# Designing a minibinder against an acyl carrier protein

The target is an acyl carrier protein from an unclassified Streptomyces.

Target sequence: MTQSGWPDAFERIVRAHATALTDEDALEPQAALFDLGLDSLGMISLLVDVEVEFGVTLPQDALGAETFATPERLWNAVGAASHGE

Starting binder sequence: KISEIDIEIFIVLIKPIKKFVYDKEGGDDIVDEVVKELKHYDKDEVVKIIKELIERFEERIEEDSGDADSKRTSALEKILKLLKKLLKKLED

The two are predicted to dock like this:
Amino acid sequence: MTQSGWPDAFERIVRAHATALTDEDALEPQAALFDLGLDSLGMISLLVDVEVEFGVTLPQDALGAETFATPERLWNAVGAASHGE
Amino acid sequence: KISEIDIEIFIVLIKPIKKFVYDKEGGDDIVDEVVKELKHYDKDEVVKIIKELIERFEERIEEDSGDADSKRTSALEKILKLLKKLLKKLED
């Protein structure tokens, strides 16, 4: 965990779905992912990508648009699911 | 950019997708349940969204073919299979 407290793999996955974000832009913890090109279709694929990558299963109460609103919210959900293993 | 219908379809799809991918393969019960729920929404919008999802997951699988984790590719293929079953039932 270097800049924002998440691994490079998480950043790569999120950047793949925040298509309006350029390589020159920092992925800020509070970045509005829906303003960066994430849509409902992207939320499904983003969920699959993070669950496969980190070997976690997000609980039902984490499956909502607010979890995917920012990288910080999504990473917090991944971390919580990891501890609940 | 995100419409109300897009968010509602996400909520309807996400739980069955997770069951289909992680718990067990392709029960027709899951497909029928999801189709029933999706029929509460405008059919043309739902079909459009499902077709866009299929296209996006097909692109993702193609990108993964040279470099992909086999677990991720298997999950994406299961999702694609579910979406195609949904589309077929919705267009019937």

All structures and outcomes described here are computational predictions, and none is a measurement.

## 1. I7N/R72M

In the starting binder, I7 has no stable target contact, while R72 forms a salt bridge with target D49. Introducing I7N/R72M is predicted to leave binding intact, and the starting design remains the baseline. N7 finds no partner, and M72 rests against target D49 and V52, which may offset the lost salt bridge.

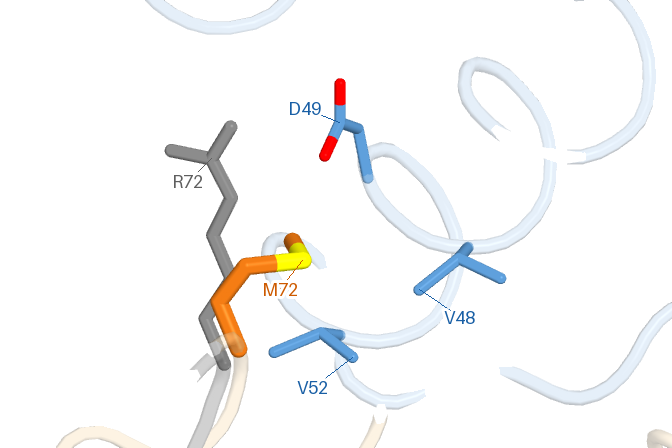
R72M, with the old side chain in gray, the new one in orange and target V48, D49 and V52 in blue. Throughout, dashed lines are the polar contacts of just the one model drawn; the text follows the consensus of the predictions, so the two can differ.

## 2. F10G/K15P

On binder helix 1, F10 lies against target M43, I44 and F68, and K15 hydrogen-bonds to target Q60. The computed verdict on F10G/K15P is a gain, making it the baseline. Both new residues only graze the target, but the binder shifts, and its D6 gains hydrogen bonds to target S40. Removing the ring may allow a better fit, although neither swap is tested alone.

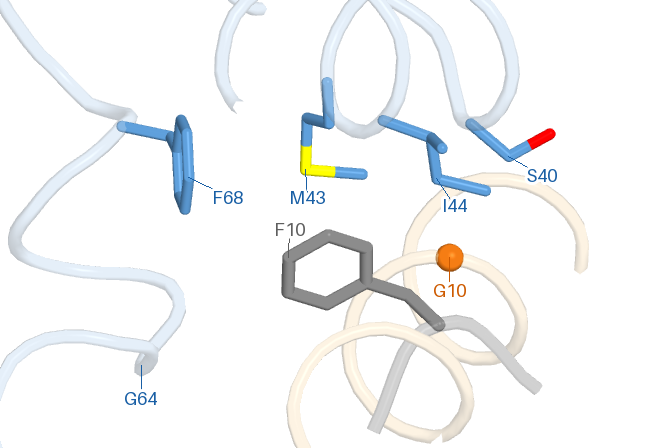
F10G beside target S40, M43, I44 and F68.

## 3. Y22S

Binder Y22, further along helix 1, only brushes target E51. The Y22S variant's predicted affinity stays about level with the baseline, which is kept. S22 makes no lasting contact, suggesting that the ring contributes little here.

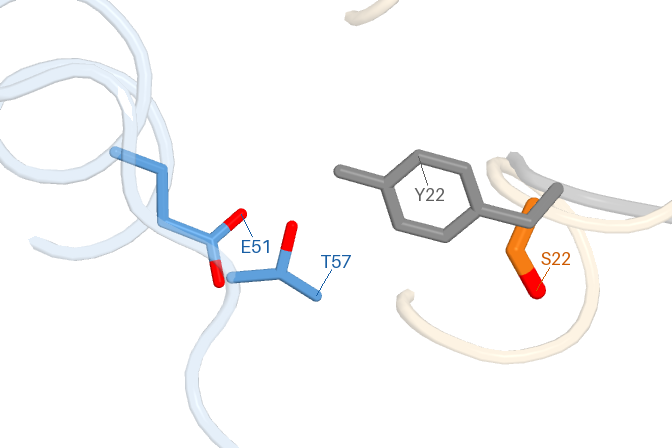
Y22S with target E51 and T57.

## 4. L53S

On binder helix 3, L53 sits against target S40 and L41. With L53S, modelled affinity falls, and the swap is dropped. S53 still reaches L41 but no longer S40, and a new salt bridge from binder R56 to target D39 does not compensate. A small polar side chain probably covers this patch less well than leucine.

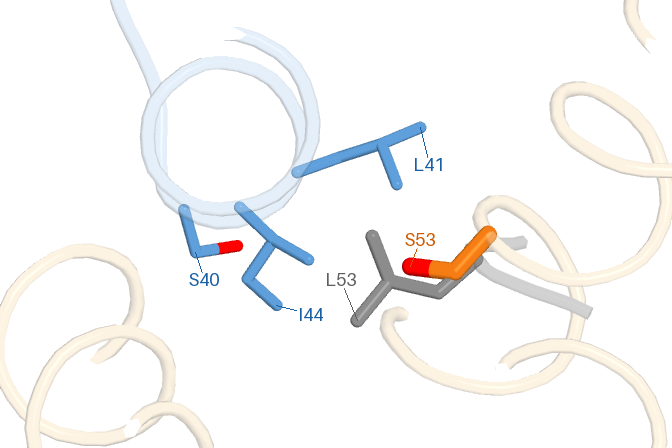
L53S near target S40, L41 and I44.

## 5. D6I

Binder D6 hydrogen-bonds to the backbone and side chain of target S40, while lying near the like charge of target D39. Introducing D6I is expected to lower binding, so D6 stays. Isoleucine touches target S40 and L41 in a different binding pose. Its side chain cannot form hydrogen bonds, and losing them appears to outweigh any relief from charge repulsion.

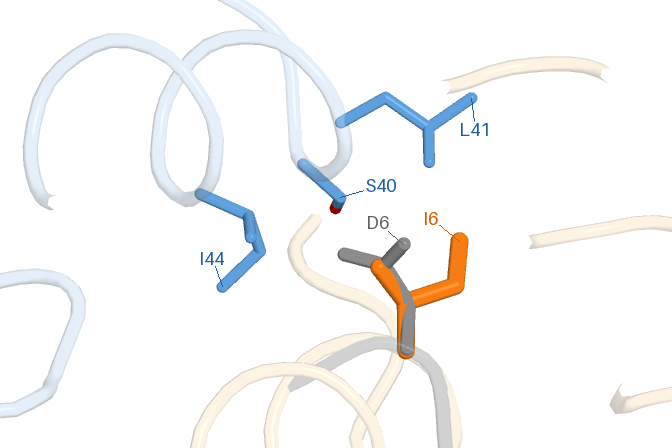
D6I with target S40, L41 and I44, the old binder superimposed on the new pose.

## 6. G10W

Binder G10 makes only glancing contact with target S40 and M43. For G10W, the computed verdict is a large loss, and glycine is retained. Tryptophan reaches target M43, I44, L63 and F68, yet binder D6 loses its hydrogen bonds to target S40. The starting design, with F10, also lacks those bonds, so a bulky ring here probably keeps helix 1 from settling into its preferred position.

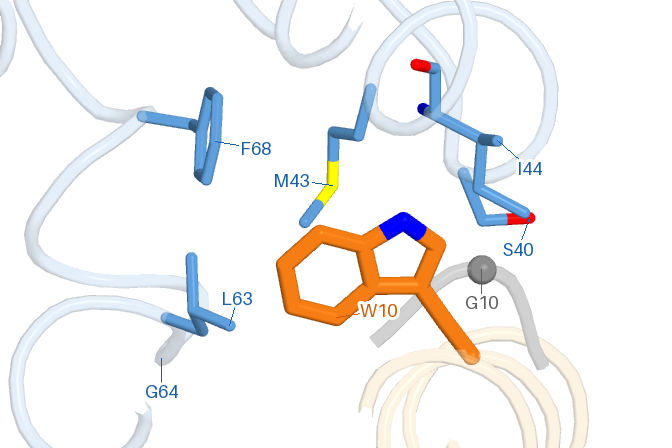
G10W among target M43, I44, L63 and F68.

## 7. I14R/R56N

Binder I14, on helix 1, nestles against target M43, L63 and F68, and R56, on helix 3, leans on target L41. The I14R/R56N variant's predicted affinity sinks far below the baseline, and both swaps are discarded. No reliable pose emerges, so new contacts cannot be assigned. Placing a charge in a hydrophobic patch is a plausible cause, though R56N may contribute.

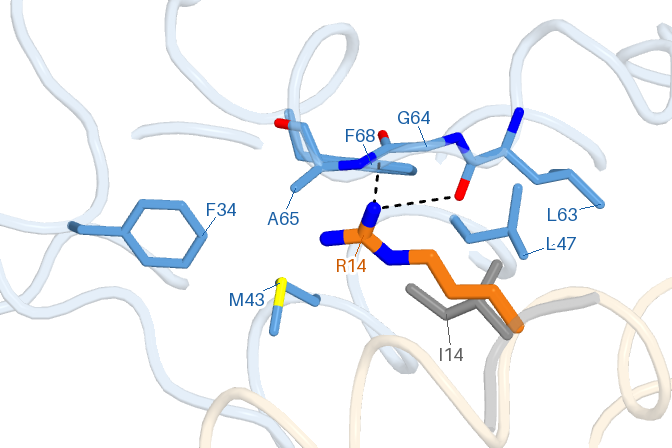
I14R with target M43, L47, L63 and F68.

## 8. D6H/I14V

These swaps alter binder D6, the partner of target S40, and I14, which meets target M43, L63 and F68. With D6H/I14V, computed affinity falls, leaving the baseline unchanged. H6 touches target D39 and keeps a hydrogen bond to S40, but not to its backbone, while the shorter V14 loses M43. Either deficit could account for the decline.

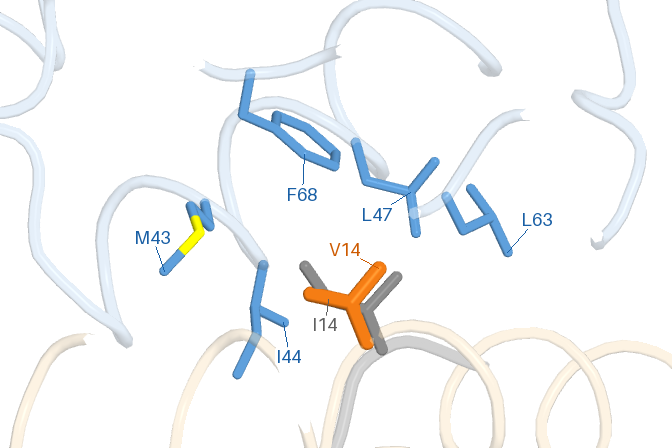
I14V facing target M43, L63 and F68.

## 9. I14L

Binder I14, in contact with target M43, L63 and F68, is now replaced by its isomer. Introducing I14L is predicted to raise binding, and this variant becomes the baseline. L14 keeps L63 and F68 and trades M43 for target I44, while binder P15 settles against L63. Since size and hydrophobicity are preserved, leucine's branching probably fits the patch better.

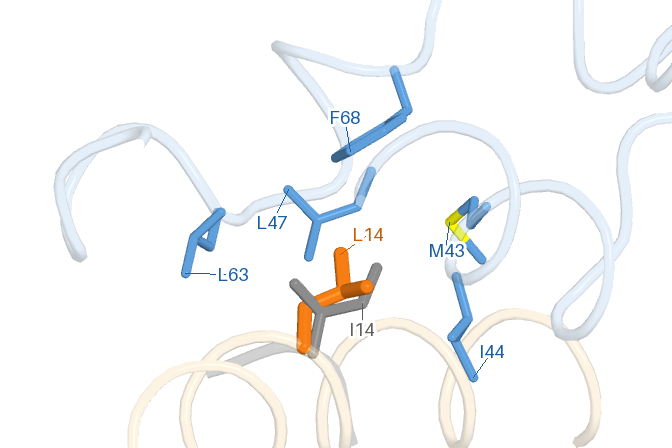
I14L amid target M43, I44, L63 and F68.

## 10. D6E/I11F

On binder helix 1, D6 bonds to target S40, and I11 contacts target M43, G64 and A65. The modelled verdict on D6E/I11F is a large loss, and neither swap is kept. E6 bonds to S40 only through its own backbone. F11 adds target F34, but binder L13 and I79 both lose target I44. One or both larger side chains may lever the binder away from that residue.

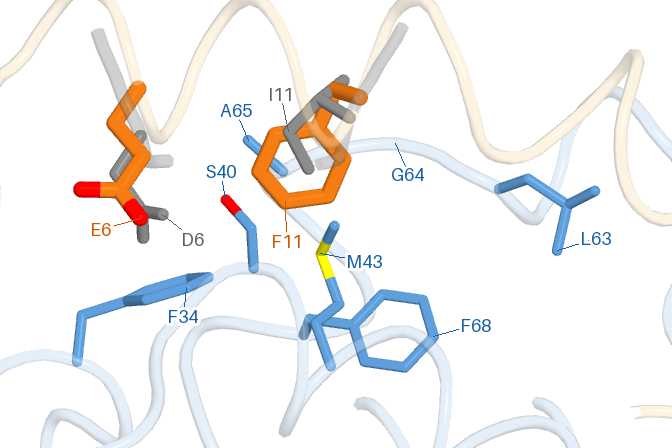
D6E/I11F with target F34, S40, M43, G64 and A65.

## 11. D6E/K18M

Binder D6 holds target S40, while K18, further along helix 1, lies across target L47 and L63 and forms a salt bridge with target E51. The D6E/K18M variant's expected affinity drops below the baseline, so it is set aside. M18 touches target L47, V48 and L63 but cannot pair with E51, and E6 again bonds to S40 only through its own backbone. Both polar losses may matter.

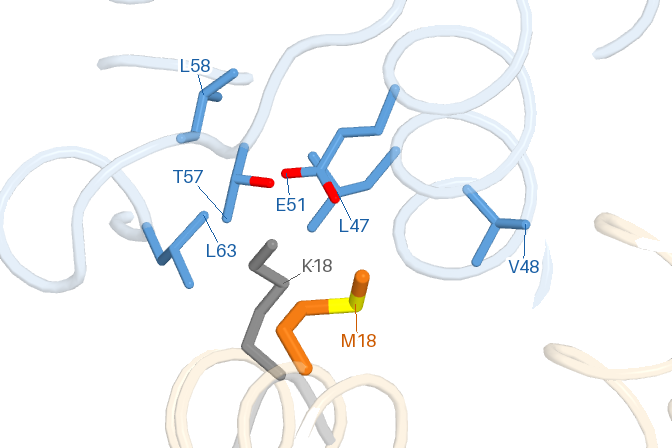
K18M near target L47, V48, E51 and L63.

## 12. D6E/R56M

Here binder D6, bonded to target S40, changes together with R56, which touches target L41. With D6E/R56M, predicted affinity falls steeply, and the baseline stands. M56 still meets L41, while E6 keeps a hydrogen bond to S40 but misses its backbone. Glutamate may be too long for this site, although it is never tested alone and the contacts do not explain the size of the loss.

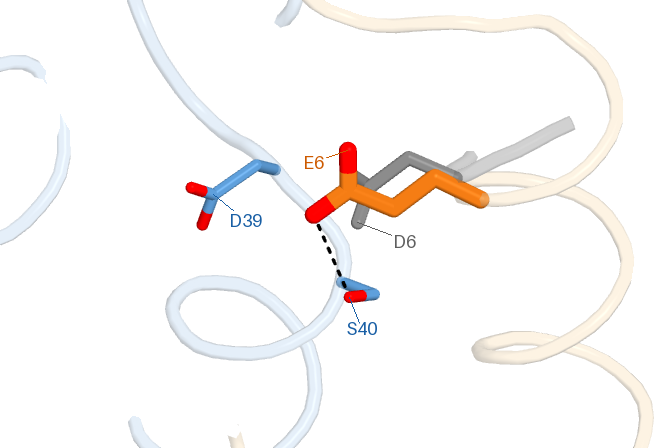
D6E beside target D39 and S40.

## 13. K71R

On binder helix 4, K71 scarcely reaches target V52. Introducing K71R is expected to leave binding about the same, and the swap is not adopted. Arginine's contact with V52 is equally faint, consistent with a peripheral position that accepts either positive residue.

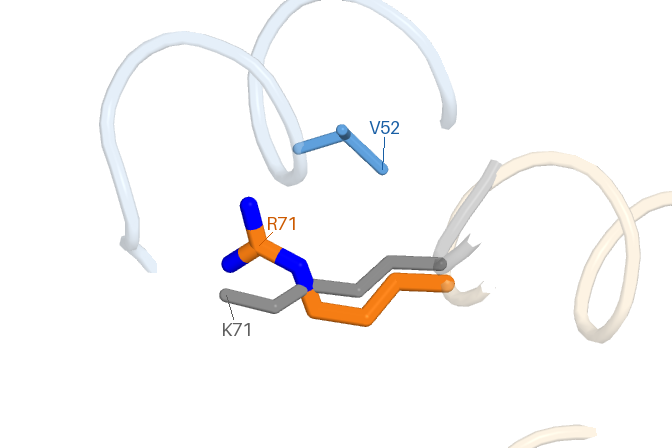
K71R with target V52.

## 14. R60K

Binder R60, on helix 3, hydrogen-bonds to target S45 and forms a salt bridge with target D49. The computed verdict on R60K is neutral, so arginine remains. Lysine gives up both interactions and rests on target L41. Either the polar contacts add little, or the new packing makes up for them.

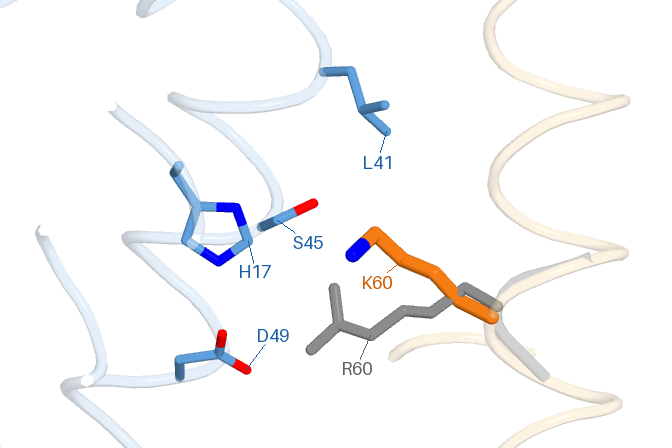
R60K among target H17, L41, S45 and D49.

## 15. K1S

K1, in the loop at the binder's N-terminus, has no persistent target contact. The K1S variant's predicted affinity rises above the baseline, which it replaces. S1 likewise has no partner, and binder I2 loses its contacts with target G37 and D39. These changes do not explain the gain.

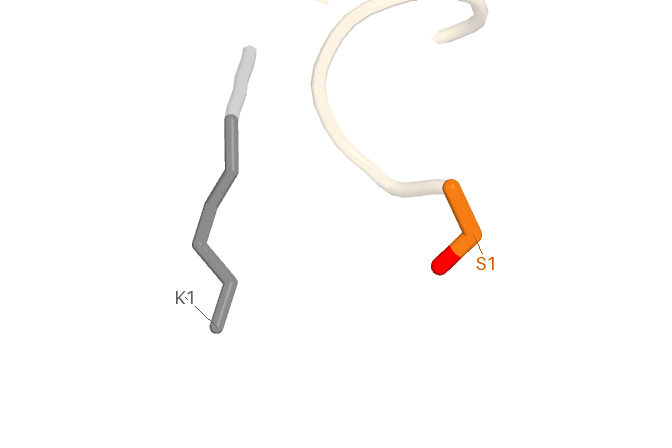
K1S, with the old binder superimposed on the new pose and no target residue near enough to draw.

## 16. I7Q/H40Q

Binder I7, on helix 1, now touches target F34 and M43, whereas H40, on helix 2, has no stable contact. With I7Q/H40Q, modelled affinity stays about where it was, and the baseline is retained. Q7 rests on target F34 and hydrogen-bonds to the backbones of F34 and L38, while Q40 stays unengaged. Binder Y22 loses a hydrogen bond to target E51, possibly offsetting the new bonds.

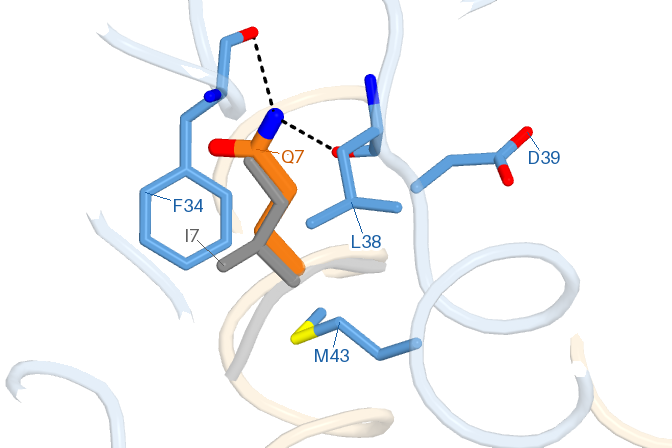
I7Q with target F34, L38, D39 and M43.

## 17. I7Q/E52N

Binder I7, against target F34 and M43, changes this time with E52, a helix 3 residue lacking a steady partner. Introducing I7Q/E52N is predicted to raise binding, and both swaps are carried forward. Q7 again bonds to the backbones of target F34 and L38, N52 stays unengaged, and the backbone of binder P15 gains a hydrogen bond to target Q60. Because I7Q/H40Q is neutral, the gain cannot be credited to Q7 alone.

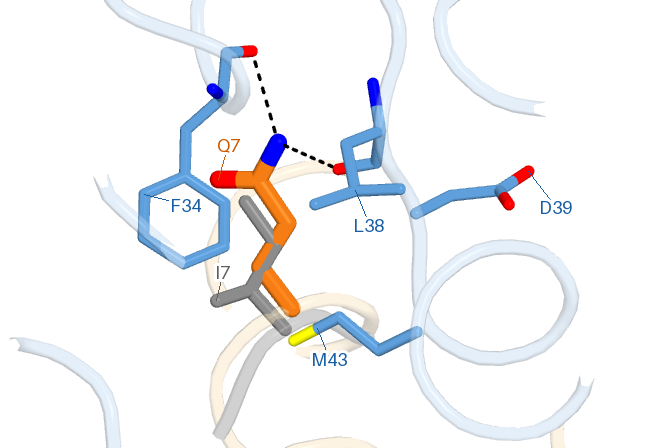
I7Q alongside target F34, L38, D39 and M43.

## What the target wants from a binder

The best design carries K1S/I7Q/F10G/I14L/K15P/E52N. It is predicted to bind far better than the start, and its interface is modelled with confidence.

Final binder sequence: SISEIDQEIGIVLLPPIKKFVYDKEGGDDIVDEVVKELKHYDKDEVVKIIKNLIERFEERIEEDSGDADSKRTSALEKILKLLKKLLKKLED

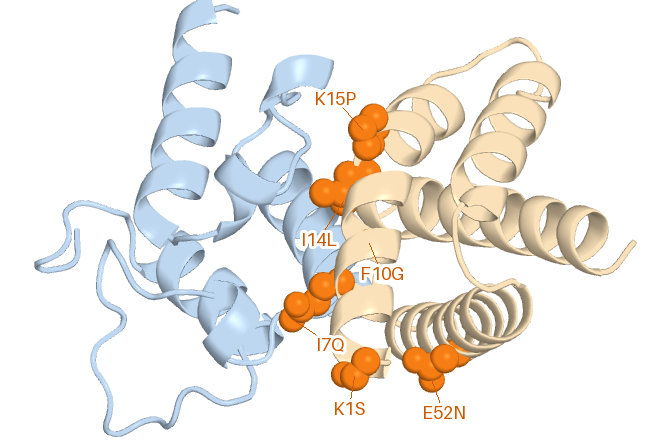
The final complex, with the target in pale blue, the binder in pale orange and side chains that differ from the start as orange spheres.

The predictions favor a hydrophobic face on binder helix 1, where I11, L13, L14 and I17 together cover target M43, I44, L63 and F68. Leucine outperforms isoleucine at position 14, and glycine is far preferable to tryptophan at position 10. Binder L53, R56 and F57 extend the interface over target L41, with leucine favored over serine at position 53.

Polar contacts flank this core. Binder D6 bonds to target S40, and every variant replacing it is predicted to bind less well. Binder K18 pairs with target E51, and binder Q7 bonds to the target backbone, although neither contribution is isolated. Binder positions 22, 60, 71 and 72 tolerate the swaps tried.

The predictions argue against bulk at binder position 10 and, less certainly because the swaps are paired, against a ring at 11, a charge at 14 or loss of the charge at 18. Overall, they favor hydrophobic packing that leaves the flanking hydrogen bonds and salt bridge in place.